The binder covers a largely hydrophobic surface on a TfoX N-terminal domain-containing protein from Paraburkholderia, where phenylalanines and methionines from loops and strands are bordered by arginines and lysines. The binder is a helical miniprotein of 81 residues. All structures and outcomes here are computed rather than measured, and real binding may differ.

Target sequence: MDASRLEHSAALLVALRVAACRHDRIVERKVFGCPSFFVGQRMMACVYGEQIALKLPQLAVTALLETHGCTVFQPFGRRPMPRWLAFGADSPAFASLEDLFEESLSFVSELPTKE

Starting binder sequence: NEESEEENKMYPKLFIKVLVKLSKNDKKEDKLLAKAKKIDSAKEFEEFLKELKKIFSDKAIDKTLELAFDNSPAEYIKLAQ

Predicted starting complex, target first:
Amino acid sequence: MDASRLEHSAALLVALRVAACRHDRIVERKVFGCPSFFVGQRMMACVYGEQIALKLPQLAVTALLETHGCTVFQPFGRRPMPRWLAFGADSPAFASLEDLFEESLSFVSELPTKE
Amino acid sequence: NEESEEENKMYPKLFIKVLVKLSKNDKKEDKLLAKAKKIDSAKEFEEFLKELKKIFSDKAIDKTLELAFDNSPAEYIKLAQ
Repeated sequence: MDASRLEHSAALLVALRVAACRHDRIVERKVFGCPSFFVGQRMMACVYGEQIALKLPQLAVTALLETHGCTVFQPFGRRPMPRWLAFGADSPAFASLEDLFEESLSFVSELPTKE
Repeated sequence: NEESEEENKMYPKLFIKVLVKLSKNDKKEDKLLAKAKKIDSAKEFEEFLKELKKIFSDKAIDKTLELAFDNSPAEYIKLAQ
């Protein structure tokens, strides 16, 4: 049994920081111990253990669940978070991280008035 | 860095305040707030959630967690008031 799964991956955090650096308005905060990324005032991404989690449109999450290593984000063993996709460095989704990050950024940026 | 660490530690405290408001159950609130101040990692927060299950329903805990992910920090602070 590996009880250390909840410590965040330094490599994944670096990868998210690299993606975030392409955009001026992204702020990093730690939320419940997880490094997290906000556009404006809304969370769009975080590192949870050995996974990146990204808030994405439902159609994108549904499509990406067909990809090996992609799951619906389920933090702390609690209820799954719809519209949050999770994957690790071993997933093909990680190779597309910058594209998925931009999709998440666009999605979350469009939410504030109708949410 | 130290101010950033203080900011980051606010979330477990805010979690307790929102949970108490949603559940209308302030039992052990002061003790839980004191413990929340010491939480610094996701592992520690997960263990804290297991303790909270002894006092609060799963529905209240899950709703409080969902609100944190779905609301801005300012909105979450308002919920805690």

At the start, binder residues Tyr11, Phe15, Phe45, Leu65, Ala68 and Phe69 gather around target Phe32. Binder helix 3 lies against target Phe76, and acidic residues of helix 4 face target Lys55, Arg78 and Arg79. Each variant is made from, and compared with, the current lead, meaning the best design so far.

Within the binder, the K53W change decreases predicted affinity for the target. Lys53, in helix 3, holds a positive charge near target Arg78, whereas tryptophan rests against that arginine. Removing a repulsion would ordinarily help, so the contacts do not explain the loss. The starting design remains the current lead.

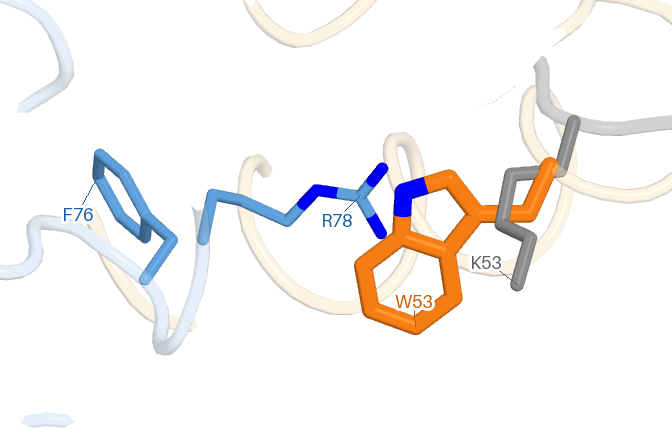
K53W beside target Phe76 and Arg78, with the old side chain in gray, the new one in orange and target residues in blue. The close-ups each come from a single predicted structure, whose polar contacts are dashed; the text goes by what most predictions agree on, which may be fewer bonds.

D62L on the binder sends predicted binding sharply down. Asp62, in helix 4, forms a salt bridge with target Arg78 and lies against both Arg78 and Arg79. With leucine, the binder cannot be placed reliably, so the new contacts are unknown. A hydrophobic side chain is probably a poor partner for these arginines, and Asp62 stays.

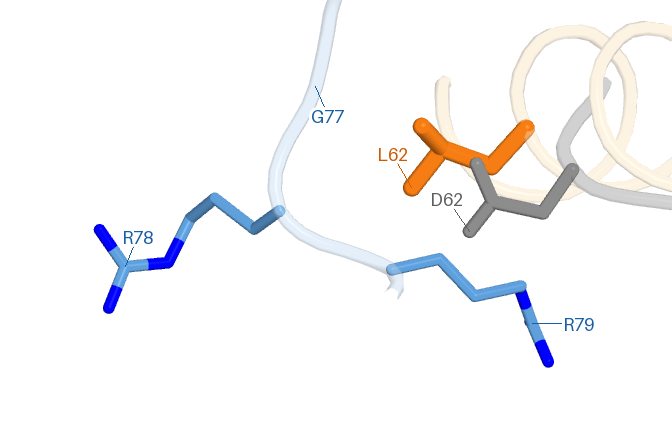
D62L with target Gly77, Arg78 and Arg79.

D62N is predicted to disfavor complex formation. Asparagine still touches both target arginines but replaces the salt bridge to Arg78 with a hydrogen bond, while binder Ala42 gains contact with target Phe76. Because asparagine is close to aspartate in shape, the lost charge is the likely cause. The mutation is dropped.

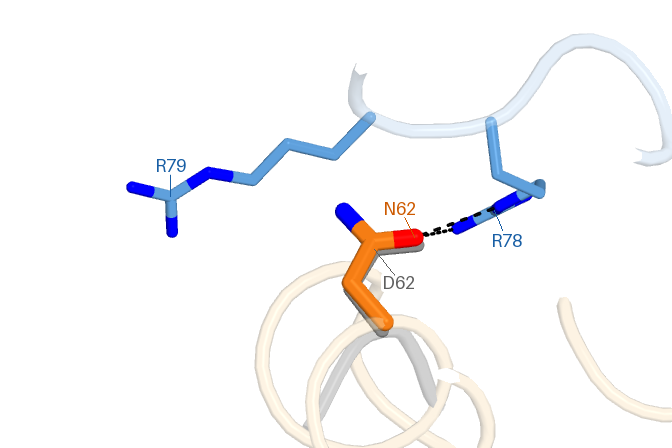
D62N with target Arg78 and Arg79.

D62T is expected to weaken binding greatly. Threonine hydrogen-bonds to target Arg78 but gives up the salt bridge and the packing against both arginines. Binder Leu65 also loses target Met81, although binder Ala42 reaches target Phe76 and the backbone of binder Asp70 bonds to target Lys114. Position 62 appears to need both the charge and the shape of aspartate, which is retained.

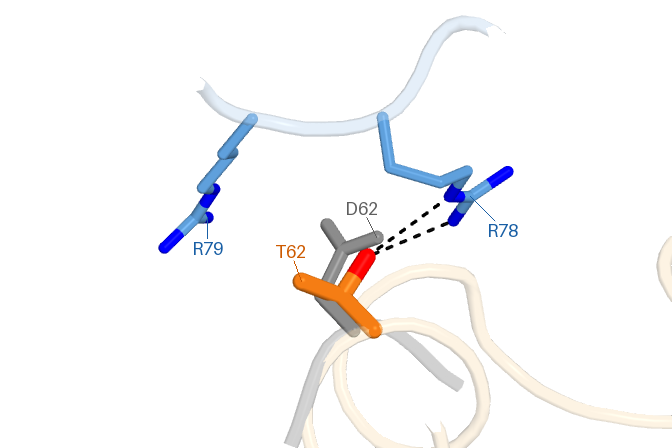
D62T with target Arg78 and Arg79.

The S41T change increases the binder's predicted affinity. Ser41, in the loop before helix 3, only grazes target Phe32 and Gly33. Threonine settles against target Glu7, and binder Phe69 gains contact with target Phe76. The added methyl group may help seat this loop on the target. This variant becomes the current lead.

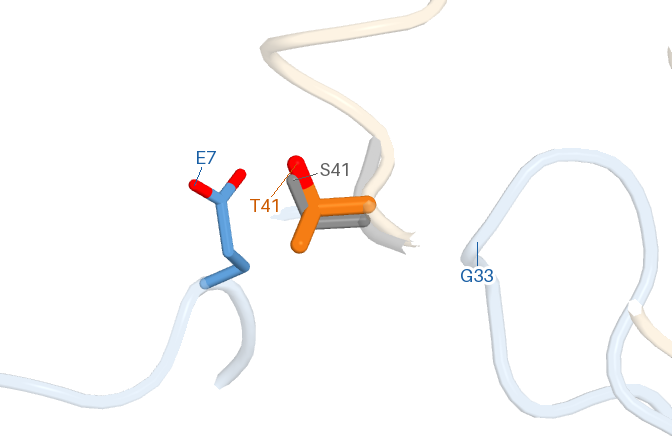
S41T with target Glu7 and Gly33.

With P73I, predicted binding is far up on the current lead. Pro73, at the start of helix 5, touches target Phe38. Isoleucine contacts target Arg29, Phe38 and Gln41, and its backbone hydrogen-bonds to that of Gln41. Elsewhere, binder Tyr11 reaches target Phe38, and hydrogen bonds join the binder's Asp40 backbone to target Lys30 and its Asp70 to target Trp84. Proline lacks an amide hydrogen and restricts the chain, so replacing it plausibly permits the backbone pairing. P73I joins S41T in the current lead.

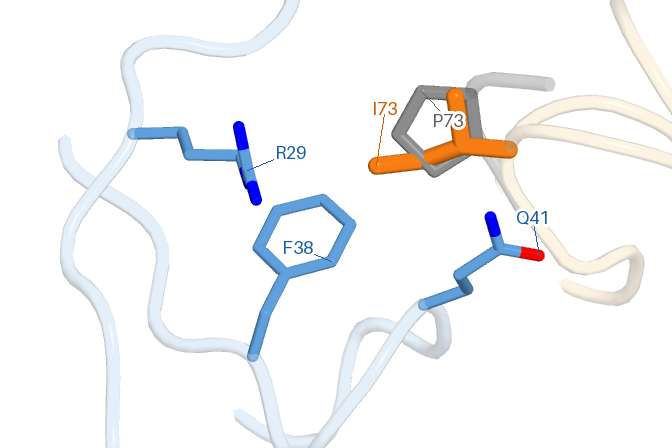
P73I with target Arg29, Phe38 and Gln41.

Y11F likely leaves modelled complex formation unaffected. In helix 1, either ring lies against target Val31 and Phe32, with phenylalanine exchanging target Phe38 for Arg29. The hydroxyl group seems dispensable, and the lead keeps Tyr11.

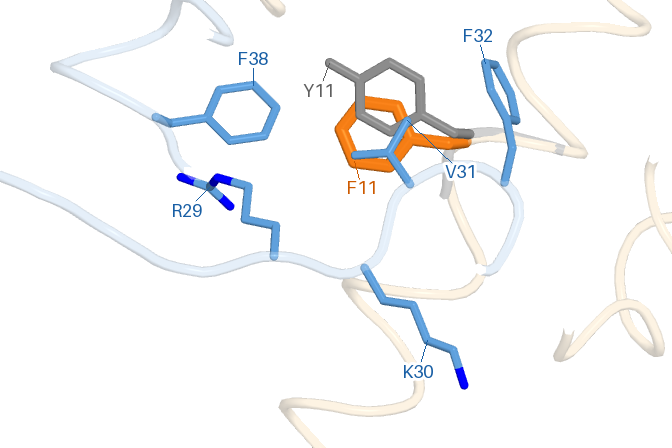
Y11F with target Arg29, Lys30, Val31, Phe32 and Phe38.

The expectation for E7D is essentially unchanged binding. Binder Glu7, in helix 1, makes only glancing contact with target Arg29 and Lys30, as does the shorter aspartate. The charge is preserved at this peripheral site, and the mutation is not adopted.

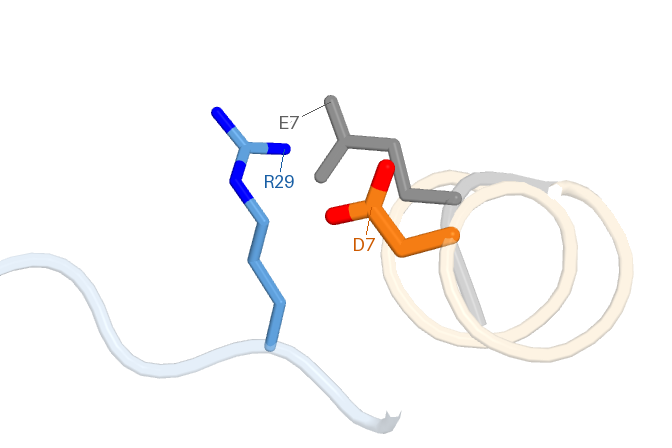
Binder mutation E7D with target Arg29.

The K24G change does not appreciably alter predicted affinity. Neither lysine nor glycine in this binder loop makes lasting contact with the target, which probably explains the indifference. Lys24 stays.

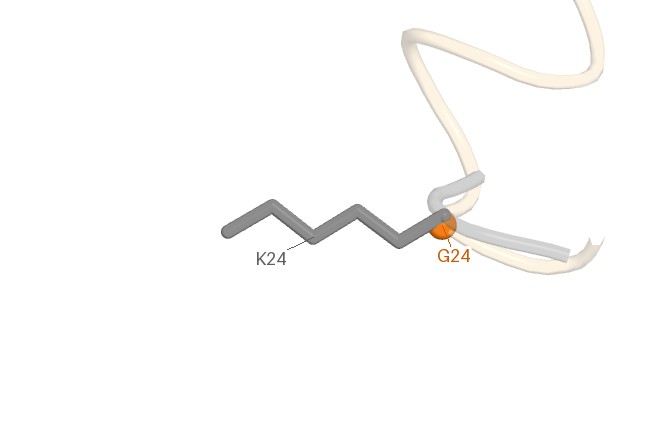
K24G, with no target residue near enough to be drawn.

A74S leaves predicted binding flat against the current lead. Ala74, in helix 5, hydrogen-bonds to target Gln41 through its backbone, and serine also bonds to Gln41. A hydroxyl seems to add little where that partner is already engaged, and alanine is kept.

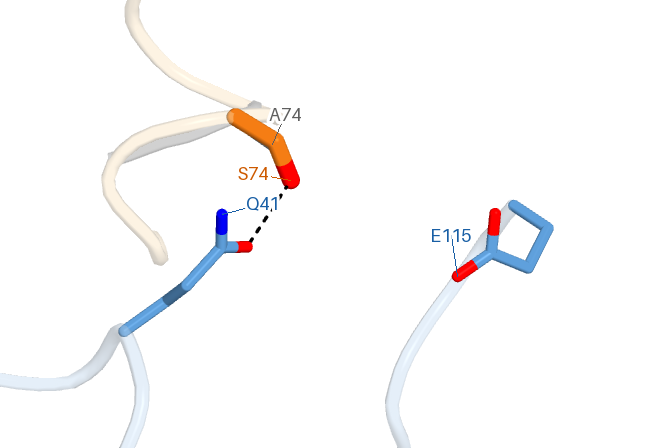
A74S with target Gln41 and Glu115.

I73L is predicted to have little effect on complex formation. Leucine loses the packing of isoleucine against target Arg29, Phe38 and Gln41 but preserves the backbone hydrogen bond with Gln41. This suggests that the gain from P73I owes more to the backbone than to a particular side-chain fit. The lead retains Ile73.

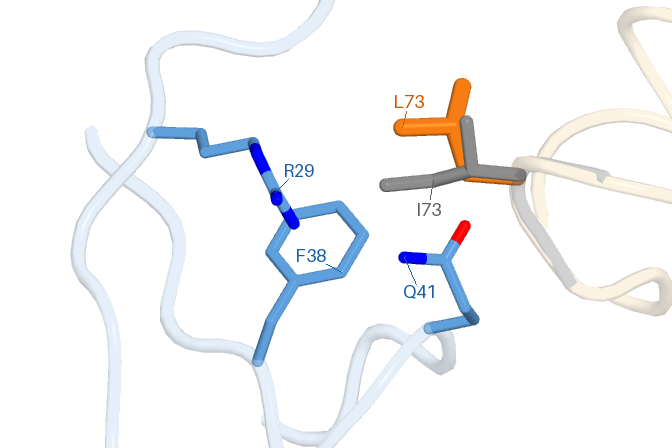
I73L with target Arg29, Phe38 and Gln41.

L49K is expected to weaken binding severely. Leu49, in helix 3, lies against target Phe76 and Arg78, whereas lysine only hydrogen-bonds to the Phe76 backbone. The salt bridge from binder Asp62 to target Arg78 disappears, as do the contact of binder Leu65 with target Met81 and the bond from the binder's Lys43 backbone to target Glu7. Exchanging hydrophobic packing for a positive charge beside Arg78 probably unsettles the whole patch. Leu49 stays.

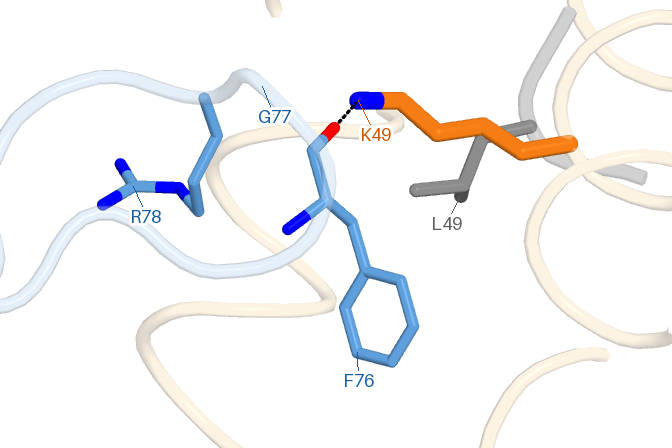
L49K with target Phe76, Gly77 and Arg78.

Within helix 1 of the binder, F15V decreases predicted affinity. Valine still touches target Phe32, as phenylalanine does, but binder Leu65 loses target Phe76 and Met81. The large ring may therefore support neighboring interface residues as well as contacting the target itself. The mutation is discarded.

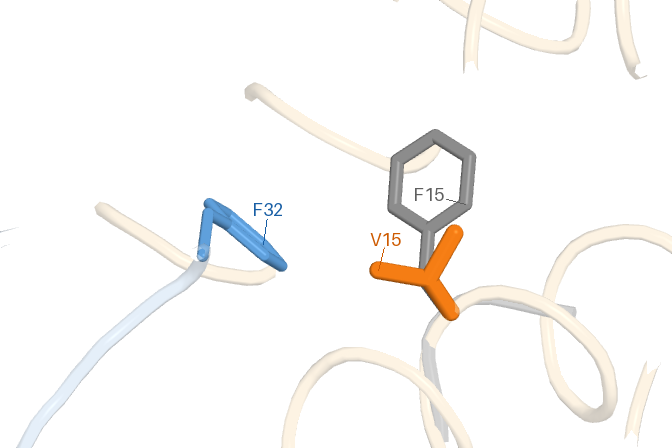
F15V with target Phe32.

With E46D, predicted binding stays level. Glu46, in helix 3, rests on target Phe76, and aspartate touches both Phe76 and target Leu6. Binder Asp62 and Glu66 gain packing with target Arg78 and Met81, respectively, while the binder's Lys43 backbone loses its bond to target Glu7. These shifts may offset one another, and Glu46 is kept.

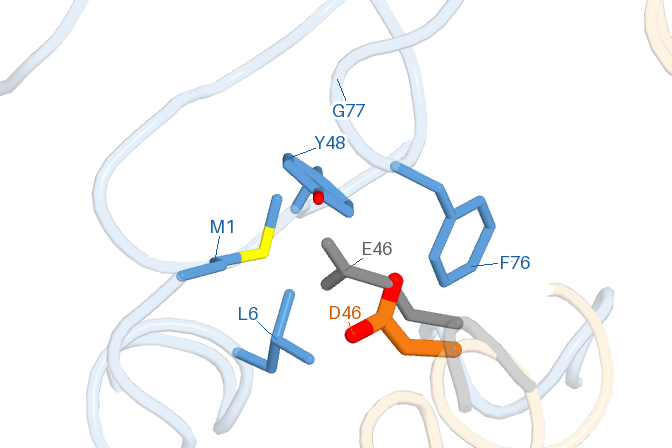
E46D with target Met1, Leu6, Tyr48, Phe76 and Gly77.

N71E likely makes no difference to modelled complex formation. Either residue, in the loop before helix 5, only brushes target Gln41 and Arg42, so the new charge finds no firm partner. The binder's Asp70 backbone gains a hydrogen bond to target Lys55, while its Glu75 loses a salt bridge to target Arg42. The lead is unchanged.

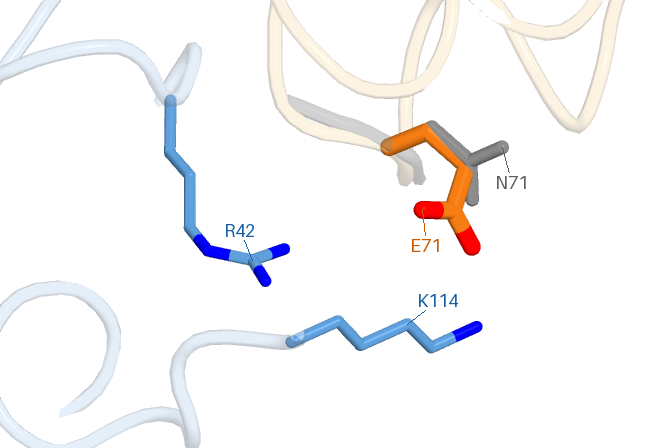
N71E with target Arg42 and Lys114.

The expectation for K53Y is weaker binding. Tyrosine removes the like charge near target Arg78 and both packs against and hydrogen-bonds to it, while contact with target Met81 passes from binder Leu65 to Glu66. As with tryptophan, favorable-looking local contacts do not account for the result. A bulky ring may simply suit this site poorly, and Lys53 remains.

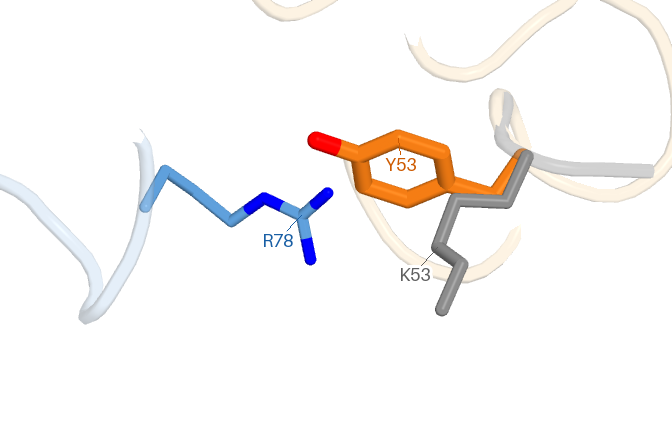
K53Y with target Arg78.

The D70Q change leaves predicted affinity about the same. Asp70, in helix 4, forms a salt bridge with target Lys55 and hydrogen-bonds to target Trp84 and, through its backbone, Arg42. Glutamine instead hydrogen-bonds to target Lys55 and the Pro82 backbone and touches Met81. The binder's Phe69 backbone picks up target Trp84, and its Glu66 replaces Leu65 against Met81. The new network apparently compensates for the old, and the mutation is not carried forward.

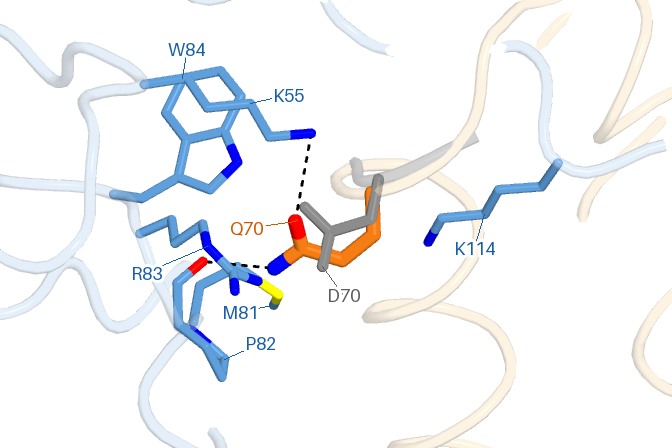
D70Q with target Lys55, Met81, Pro82, Arg83, Trp84 and Lys114.

The best design overall carries S41T and P73I. It is predicted to bind far better than the starting design, and its interface is modelled with confidence.

Final binder sequence: NEESEEENKMYPKLFIKVLVKLSKNDKKEDKLLAKAKKIDTAKEFEEFLKELKKIFSDKAIDKTLELAFDNSIAEYIKLAQ

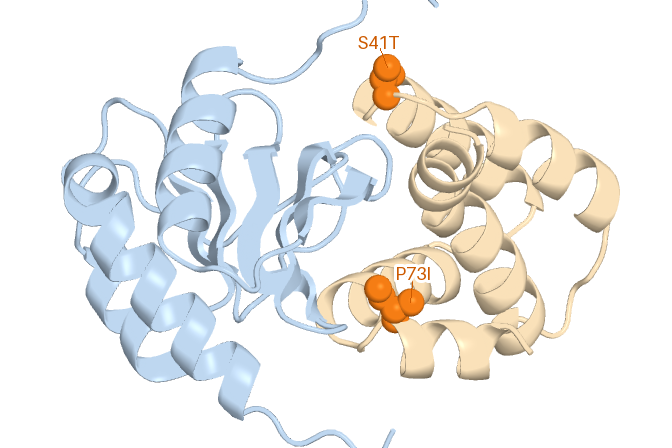
The final complex, with the target in pale blue, the binder in pale orange and the side chains changed by S41T and P73I as orange spheres.

The predictions favor a binder that covers target Phe32 and Phe76 with aromatic and aliphatic side chains. On the binder, this means a large ring at 15, leucine at 49 and either tyrosine or phenylalanine at 11, alongside Phe45, Leu65 and Phe69, whose importance is inferred from contacts alone. They also favor aspartate at binder position 62 to pair with target Arg78, threonine at 41, and isoleucine or leucine at 73, where the backbone can bond to target Gln41. The substitutions tried at binder positions 7, 24, 46, 70, 71 and 74 make little difference. The predictions disfavor a neutral residue at 62, a positive charge at 49, a smaller side chain at 15, bulky aromatics at 53 and proline at 73.